Q: How does a small helical binder cover a greasy patch bordered by charged side chains? The target is an HTH gntR-type domain-containing protein, and the minibinder has 86 residues.

Target: MLKIDAGSAVPVYEQLKRQIKLGIVSGEYPQNHRMPSIRQLAAQLTINPNTIAKVYRQLESEGFLHSRTGSGFFVQFEKEHLGITRKKLLAEITDEFVNMVIELGFSPEELMNTMLTKLERKQANDQTE

Starting binder: SKVEEFEAEFERLYGDYQKEYAKATLDEQLIVMKKFVRSMKPYFKKAEKAMKKMSPKERKEMKKLMKKAVLDLIDAFVQFLIDQGV

Predicted starting complex, target first:
């Protein structure tokens, strides 16, 4: 259940975003779960609908929700790949990879710059324009 | 030559990785990448030891090979991160 602590130093917008992300990661909001409408949630929490709209749109841009015209916002993620075990394995692989490359003489800055260059090139190649 | 032996071994290791990765599901990709990183560590350590006994000409060729190998590894790792949705 989403709640707002008006006495918190954390902005309302950030409180909501964190709670929705936690619900998605924990499985409380499963894949394709329909989120409350912007109006419904704003009325429930007694907050500005524009704040809800901003939270939903930012979660959409981050890949946690997607909008369907005329139907609202829905949870979008690969639930079997959001578990703690998957995140732990990915962190371990990344640590081992980074350590190996650094031991071969790359600085962390050189590694990061090389990775960014390759990422930009791969995104350019995937575009069909 | 010794450099050619290291080049062939890298192509074998990377080729084996590519075949396994192409068949892998998203979860299997994690295991395949982990195995690949761990197989490359001893390869690079052997290469560093071998360079200590190489001529200056061979050492230059070996450094060029090692740099290319690292760039290929980075390319594979970036693709892995993309496929995992990072």
């Amino acid at each position: 259940m989403l709640k707002i602590d008006a006495g918190s130093a954390v902005p309302v917008y950030e409180q909501l975003k964190r709670q929705i992300k936690l619900g998605i990661v924990s499985g409380e909001y499963p894949q394709n779960h329909r989120m409350p409408s912007i109006r419904q949630l704003a009325a429930q929490l007694t907050i500005n609908p524009n704040t809800i709209a901003k939270v939903y749109r930012q979660l959409e841009s981050e890949g946690f929700l997607h909008s369907r015209t005329g139907s609202g916002f829905f949870v979008q993620f690969e639930k079997e790949h959001l578990g703690i075990t998957r995140k732990k394995l990915l962190a371990e692989i990344t640590d081992e990879f980074v350590n190996m490359v650094i031991e071969l003489g790359f600085s962390p800055e050189e590694l990061m710059n090389t990775m960014l260059t390759k990422l930009e090139r791969k995104q350019a190649n995937d575009q069909t324009e | 030559s010794k450099v050619e032996e290291f080049e062939a071994e890298f192509e074998r290791l990377y080729g084996d990785y590519q075949k396994e990765y192409a068949k892998a599901t998203l979860d299997e990709q994690l295991i395949v990448m982990k195995k690949f990183v761990r197989s490359m560590k001893p390869y690079f350590k052997k290469a560093e030891k071998a360079m200590k006994k190489m001529s200056p000409k061979e050492r230059k060729e070996m450094k060029k090979l090692m740099k290319k190998a690292v760039l290929d590894l980075i390319d594979a790792f970036v693709q892995f991160l993309i496929d995992q949705g990072v």

A: It has to bury nonpolar surface while leaving nearby charges water or a partner. At the start, binder helices 2 and 3 cover target L90, I93, F97, M100 and M115, with salt bridges to flanking residues such as E96 and K118. All structures and binding effects here are computed estimates that await experimental testing.

Q: With that design as the baseline, what does L30Y+F77L do?

A: The variant scores far below it and cannot be placed reliably on the target. In the baseline, binder L30 rests against target L89, L90 and I93, and binder F77 against target T94, F97 and M115. Tyrosine may crowd one patch, or leucine underfill the other.

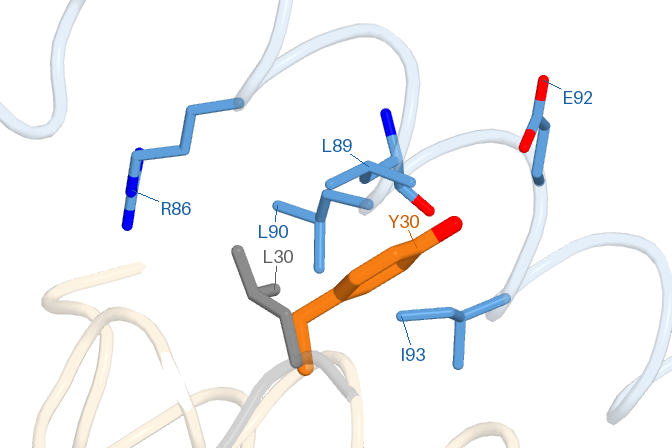
L30Y is shown near target L89, L90 and I93, with the old side chain gray, the new one orange and target residues blue. Only one of the repeated predictions is pictured each time, with dashes for its possible hydrogen bonds; some don't hold up in repeat predictions, and the text doesn't count them.

Q: What about L26G+L71Q+L73E+V86I?

A: It is predicted to bind far worse, with no dependable pose. The original residues make little or no target contact. Glycine may destabilize helix 2, or glutamate at 73 may bring charge too near target F97 and M100.

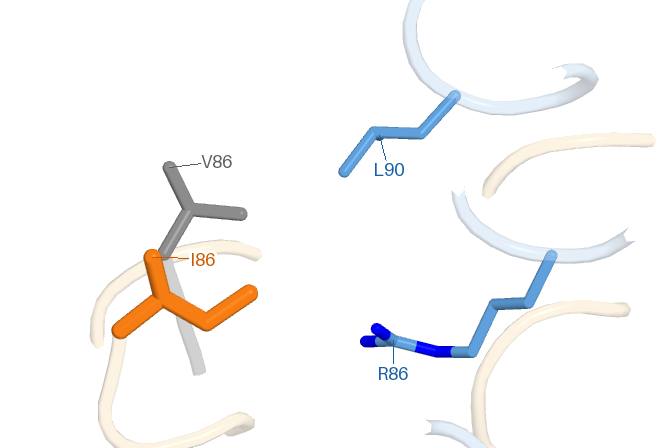
V86I is shown with target R86 and L90.

Q: And R38Y+K41E, in helix 2?

A: The modelled interface holds about level, so the baseline stays. Binder Y38 lies against target E96, where arginine makes a salt bridge, and binder E41 keeps little of lysine's contact with target M100. Neither original interaction appears essential.

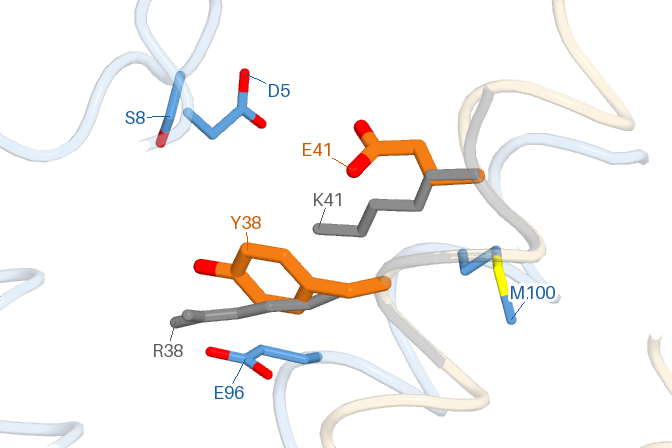
R38Y+K41E appears beside target D5, S8, E96 and M100.

Q: How does L26I+L30N+M40K+F77V fare?

A: Far below the baseline, and its placement is uncertain. Binder L30, M40 and F77 normally cover target I93, M100 and F97, respectively. Making them polar, charged or smaller plausibly weakens that hydrophobic seam.

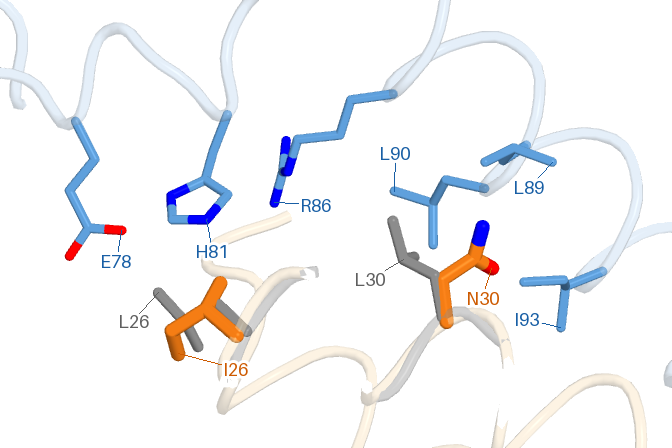
L30N and L26I are drawn with target H81, R86, L89, L90 and I93.

Q: What happens with I31V+K34H?

A: The modelled interface improves, making this the baseline. Binder V31 meets target L22, whereas isoleucine has no steady partner. Position 34 gives up a salt bridge to target E92, but its histidine ring keeps target I93 and adds R18 and L22. Reaching this additional patch may outweigh the losses, which include the bridge from binder R38 to target E96. Neither replacement can be credited alone.

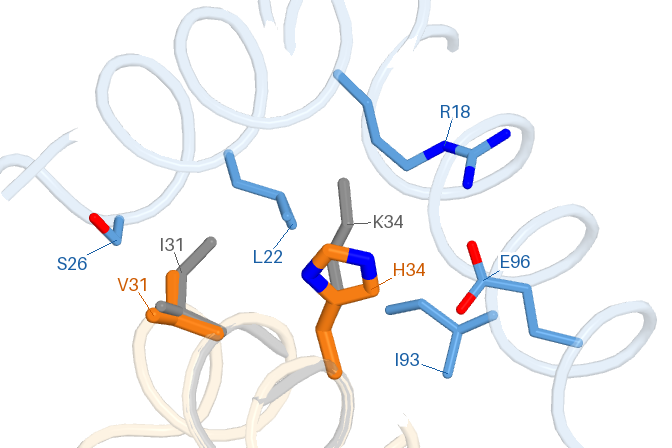
I31V+K34H is shown among target R18, L22, S26, I93 and E96.

Q: What comes of V31M+L73F?

A: It is predicted to bind about as well and is not kept. Binder M31 still meets target L22, and the larger F73 in helix 3 reaches target F97, M100 and V101. However, binder V37 and M40 lose contacts on that same patch, suggesting that the packing is merely redistributed.

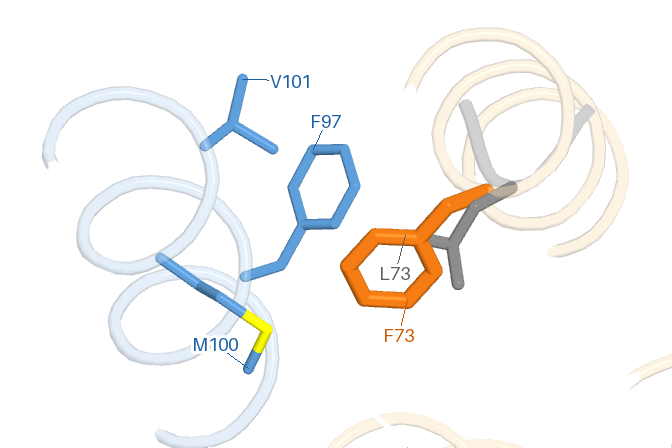
L73F appears with target F97, M100 and V101.

Q: And S55D?

A: The prediction is essentially unchanged, and the baseline stands. Neither serine nor aspartate at this binder loop position engages the target.

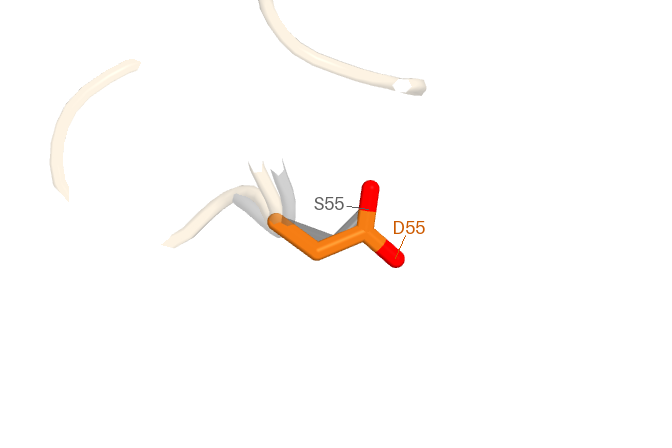
S55D is shown with no target residue near enough to draw.

Q: What does L26P+D27E+L30E+V86L do?

A: The modelled interface deteriorates sharply, leaving no trustworthy pose. In the baseline, binder D27 pairs with target R86, and binder L30 lies against target L22, R86 and I93. A carboxylate at 30 could be costly to bury, and proline could disturb helix 2.

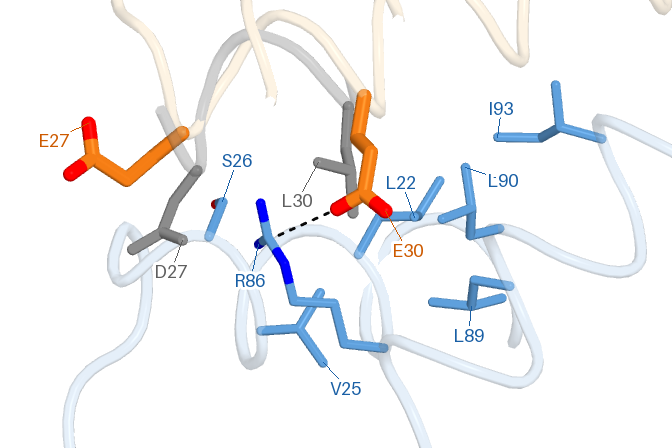
L30E and D27E are drawn with target L22, V25, R86 and I93.

Q: How about E28L+L30I+V31P+L71I?

A: This variant scores below the baseline. Binder I30 keeps target R86 and gains L90 but loses L22 and I93, while binder P31 still meets target L22. Binder positions 28 and 71 shed faint contacts. Altered packing at 30 or helix strain from proline could be responsible.

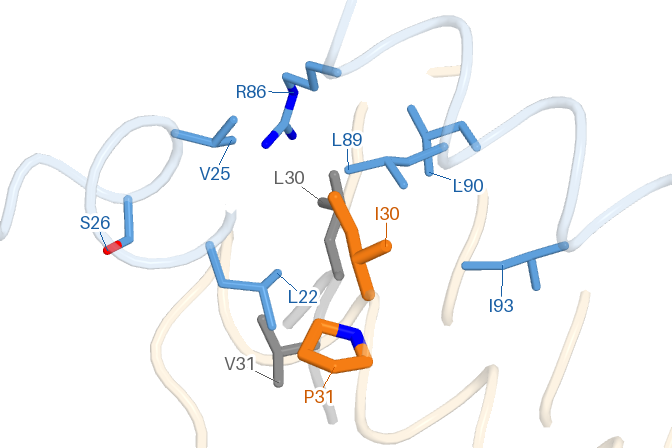
L30I and V31P appear near target L22, R86, L90 and I93.

Q: And E28D+L30F+H34N+F80I?

A: It is predicted to bind far worse, and its new contacts cannot be assigned with confidence. Binder L30 and H34 share target L22 and I93 in the baseline, so enlarging one while shrinking the other may spoil their joint fit. Binder F80, which covers target L90, changes too.

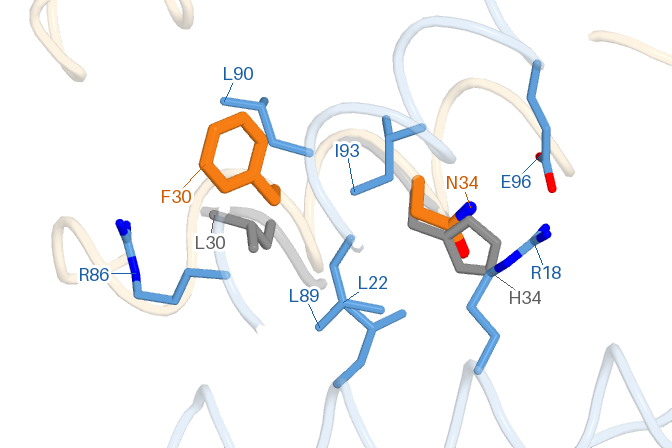
L30F and H34N are shown with target R18, L22, R86 and I93.

Q: What does E28Q do by itself?

A: It scores above the baseline and takes its place. Both side chains only graze target S26, so contacts do not explain the gain. Glutamine keeps glutamate's size without its charge, which may suit a surface that includes the target's own E28.

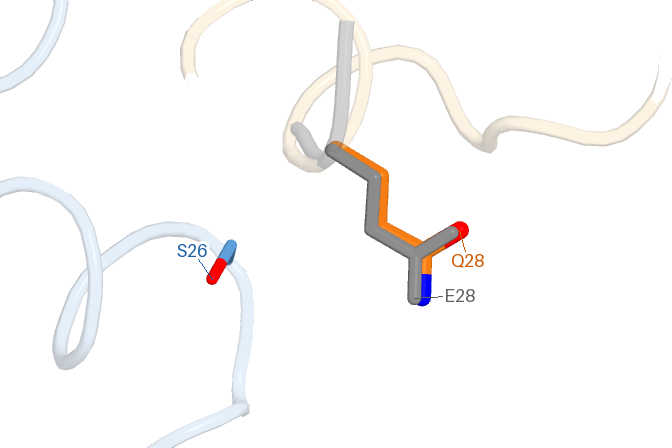
E28Q is shown beside target S26.

Q: What about L30I+V31I?

A: The modelled interface deteriorates greatly. Binder I30 loses target L22, and binder H34 loses a hydrogen bond to target E96, although binder I31 adds target M1 and S26. Isoleucine branches closer to the backbone than leucine and is larger than valine, so the pair may seat helix 2 less well.

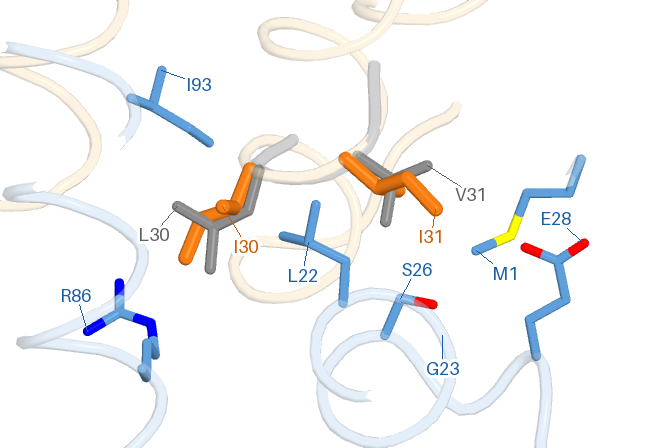
L30I+V31I appears among target M1, L22, S26, R86 and I93.

Q: How does M33I+K45A+E48L+Q84R compare?

A: It is predicted to bind worse. The replacements at 33, 45 and 48 affect only glancing contacts. Binder Q84 rests on target L90, whereas arginine there puts positive charge near target R86. Repulsion is a plausible cause, though contacts with target V25, E96 and M100 also drop away elsewhere.

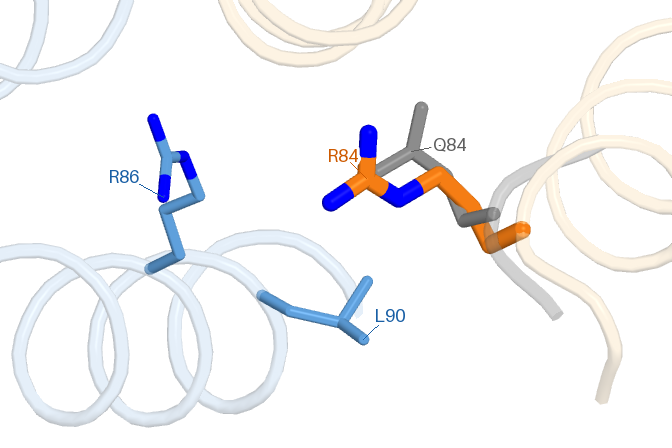
Q84R is drawn with target R86 and L90.

Q: And P42K?

A: It scores level with the baseline and is not carried forward. Unlike proline, lysine reaches target D5, but binder H34 and K41 lose their polar links to target E96, perhaps cancelling any benefit.

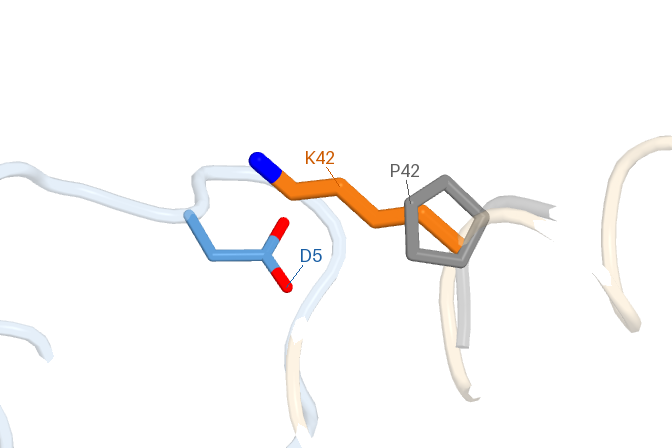
P42K appears next to target D5.

Q: What happens with K35R+V37L+V70T+F80L?

A: This variant is predicted to bind better and becomes the baseline. Binder R35 forms a salt bridge with target E28 that lysine lacks. Binder L37 stays on target F97 and M100 but leaves E96, binder T70 adds target L104 to V101 and F106, and binder L80 retreats from target L90. Elsewhere, binder K41 pairs with target D5. The new charge pairs may drive the gain, but no replacement is isolated.

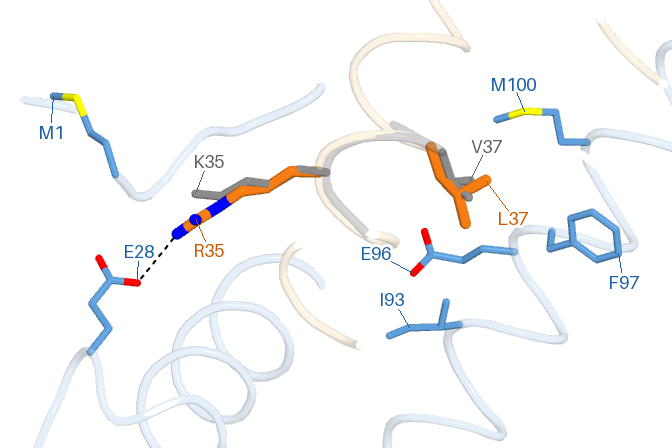
V37L and K35R are shown with target E28, E96, F97 and M100.

Q: What does Q28E+R35K do?

A: The modelled interface deteriorates. Binder position 28 loosens against target S26, and position 35 loses its bridge to target E28. This agrees with the earlier preference for glutamine, so arginine's separate contribution remains uncertain.

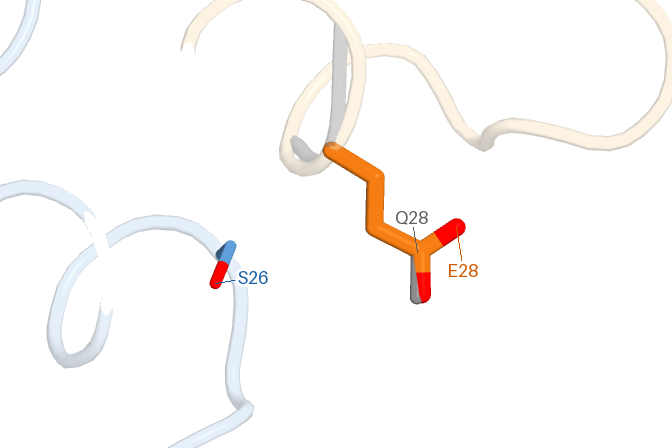
Q28E is drawn beside target S26.

Q: How about F44I+T70V?

A: Predicted binding is about the same, and the baseline remains. Binder I44 still covers target M100 and L104, and binder V70 meets the same target residues as threonine. Apparently neither the aromatic ring nor the hydroxyl is required.

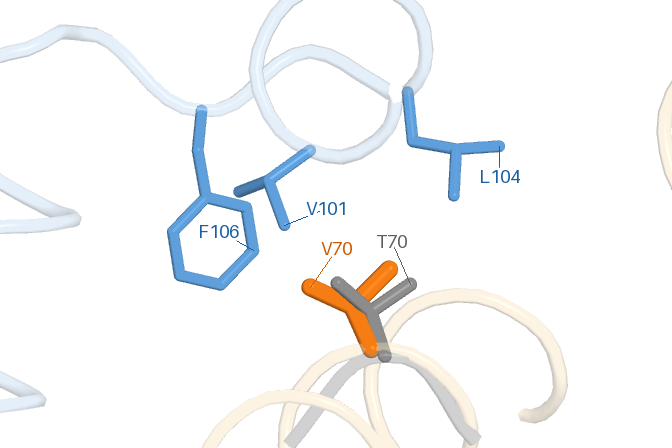
T70V appears with target V101, L104 and F106.

Q: And L30V+H34A+L37V+Q84W?

A: That scores far below the baseline. Binder A34 loses target L22 and the hydrogen bond to E96, and binder V37 loses target F97. Links to target K3 and D5 vanish too. Binder V30 adds target L89, and binder W84 lies on target R86 and L90, but these apparently cannot offset the smaller side chains along helix 2.

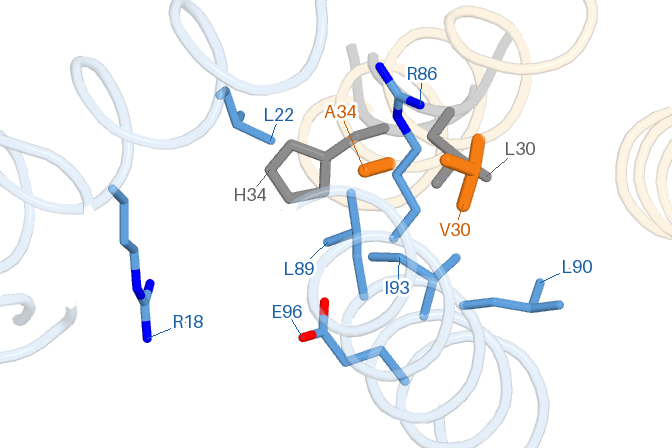
L30V and H34A are shown among target L22, L89, L90, I93 and E96.

Q: What does K45L do?

A: The modelled interface is much the same, so the replacement is not kept. Neither side chain at this helix 2 position holds a steady target contact.

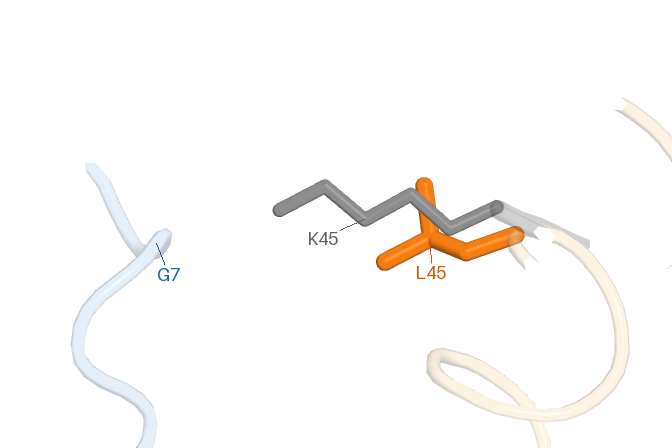
K45L is drawn near target G7.

Q: Which design comes out best overall?

A: The one carrying E28Q+I31V+K34H+K35R+V37L+V70T+F80L. It is predicted to bind far better than the start, with a confidently modelled interface.

Its sequence: SKVEEFEAEFERLYGDYQKEYAKATLDQQLVVMHRFLRSMKPYFKKAEKAMKKMSPKERKEMKKLMKKATLDLIDAFVQLLIDQGV

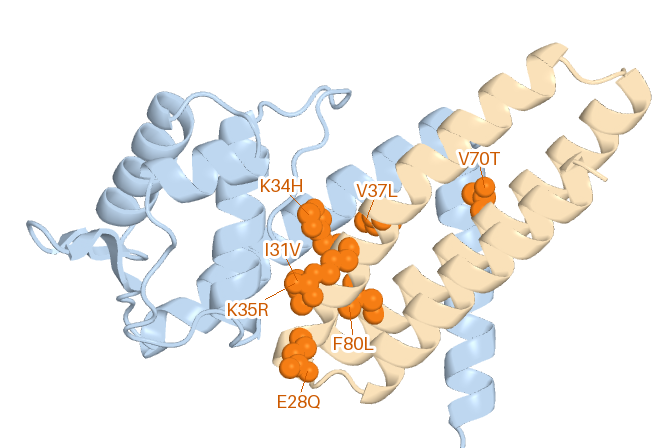
The whole complex shows the target in pale blue and the binder in pale orange, with side chains that differ from the start as orange spheres.

Q: So what does this target want from a binder?

A: The predictions favor a hydrophobic center with matched charges around it. On helix 3, binder I74, F77, V78 and I82 cover the surface formed by target F97, M115, L119 and their neighbors, while binder D75 pairs with target K118 and K122. Of these, only F77 is varied, so their importance is read mostly from the structure.

On helix 2, they favor leucine at 30, compact valine at 31 against target L22, histidine at 34 between target L22, I93 and E96, and leucine at 37 over target F97 and M100. At the rim, they favor neutral glutamine at 28, with binder D27, R35 and K41 opposite target R86, E28 and D5, respectively. Binder positions 42, 44, 45, 55 and 70 tolerate the replacements tried.

The predictions argue against glutamate at binder position 28, added positive charge beside target R86, and shrinking binder F77. They also argue against replacing binder L30, since every variant that does so scores lower. Only the glutamate effect is seen in isolation; the other warnings rest on combined replacements.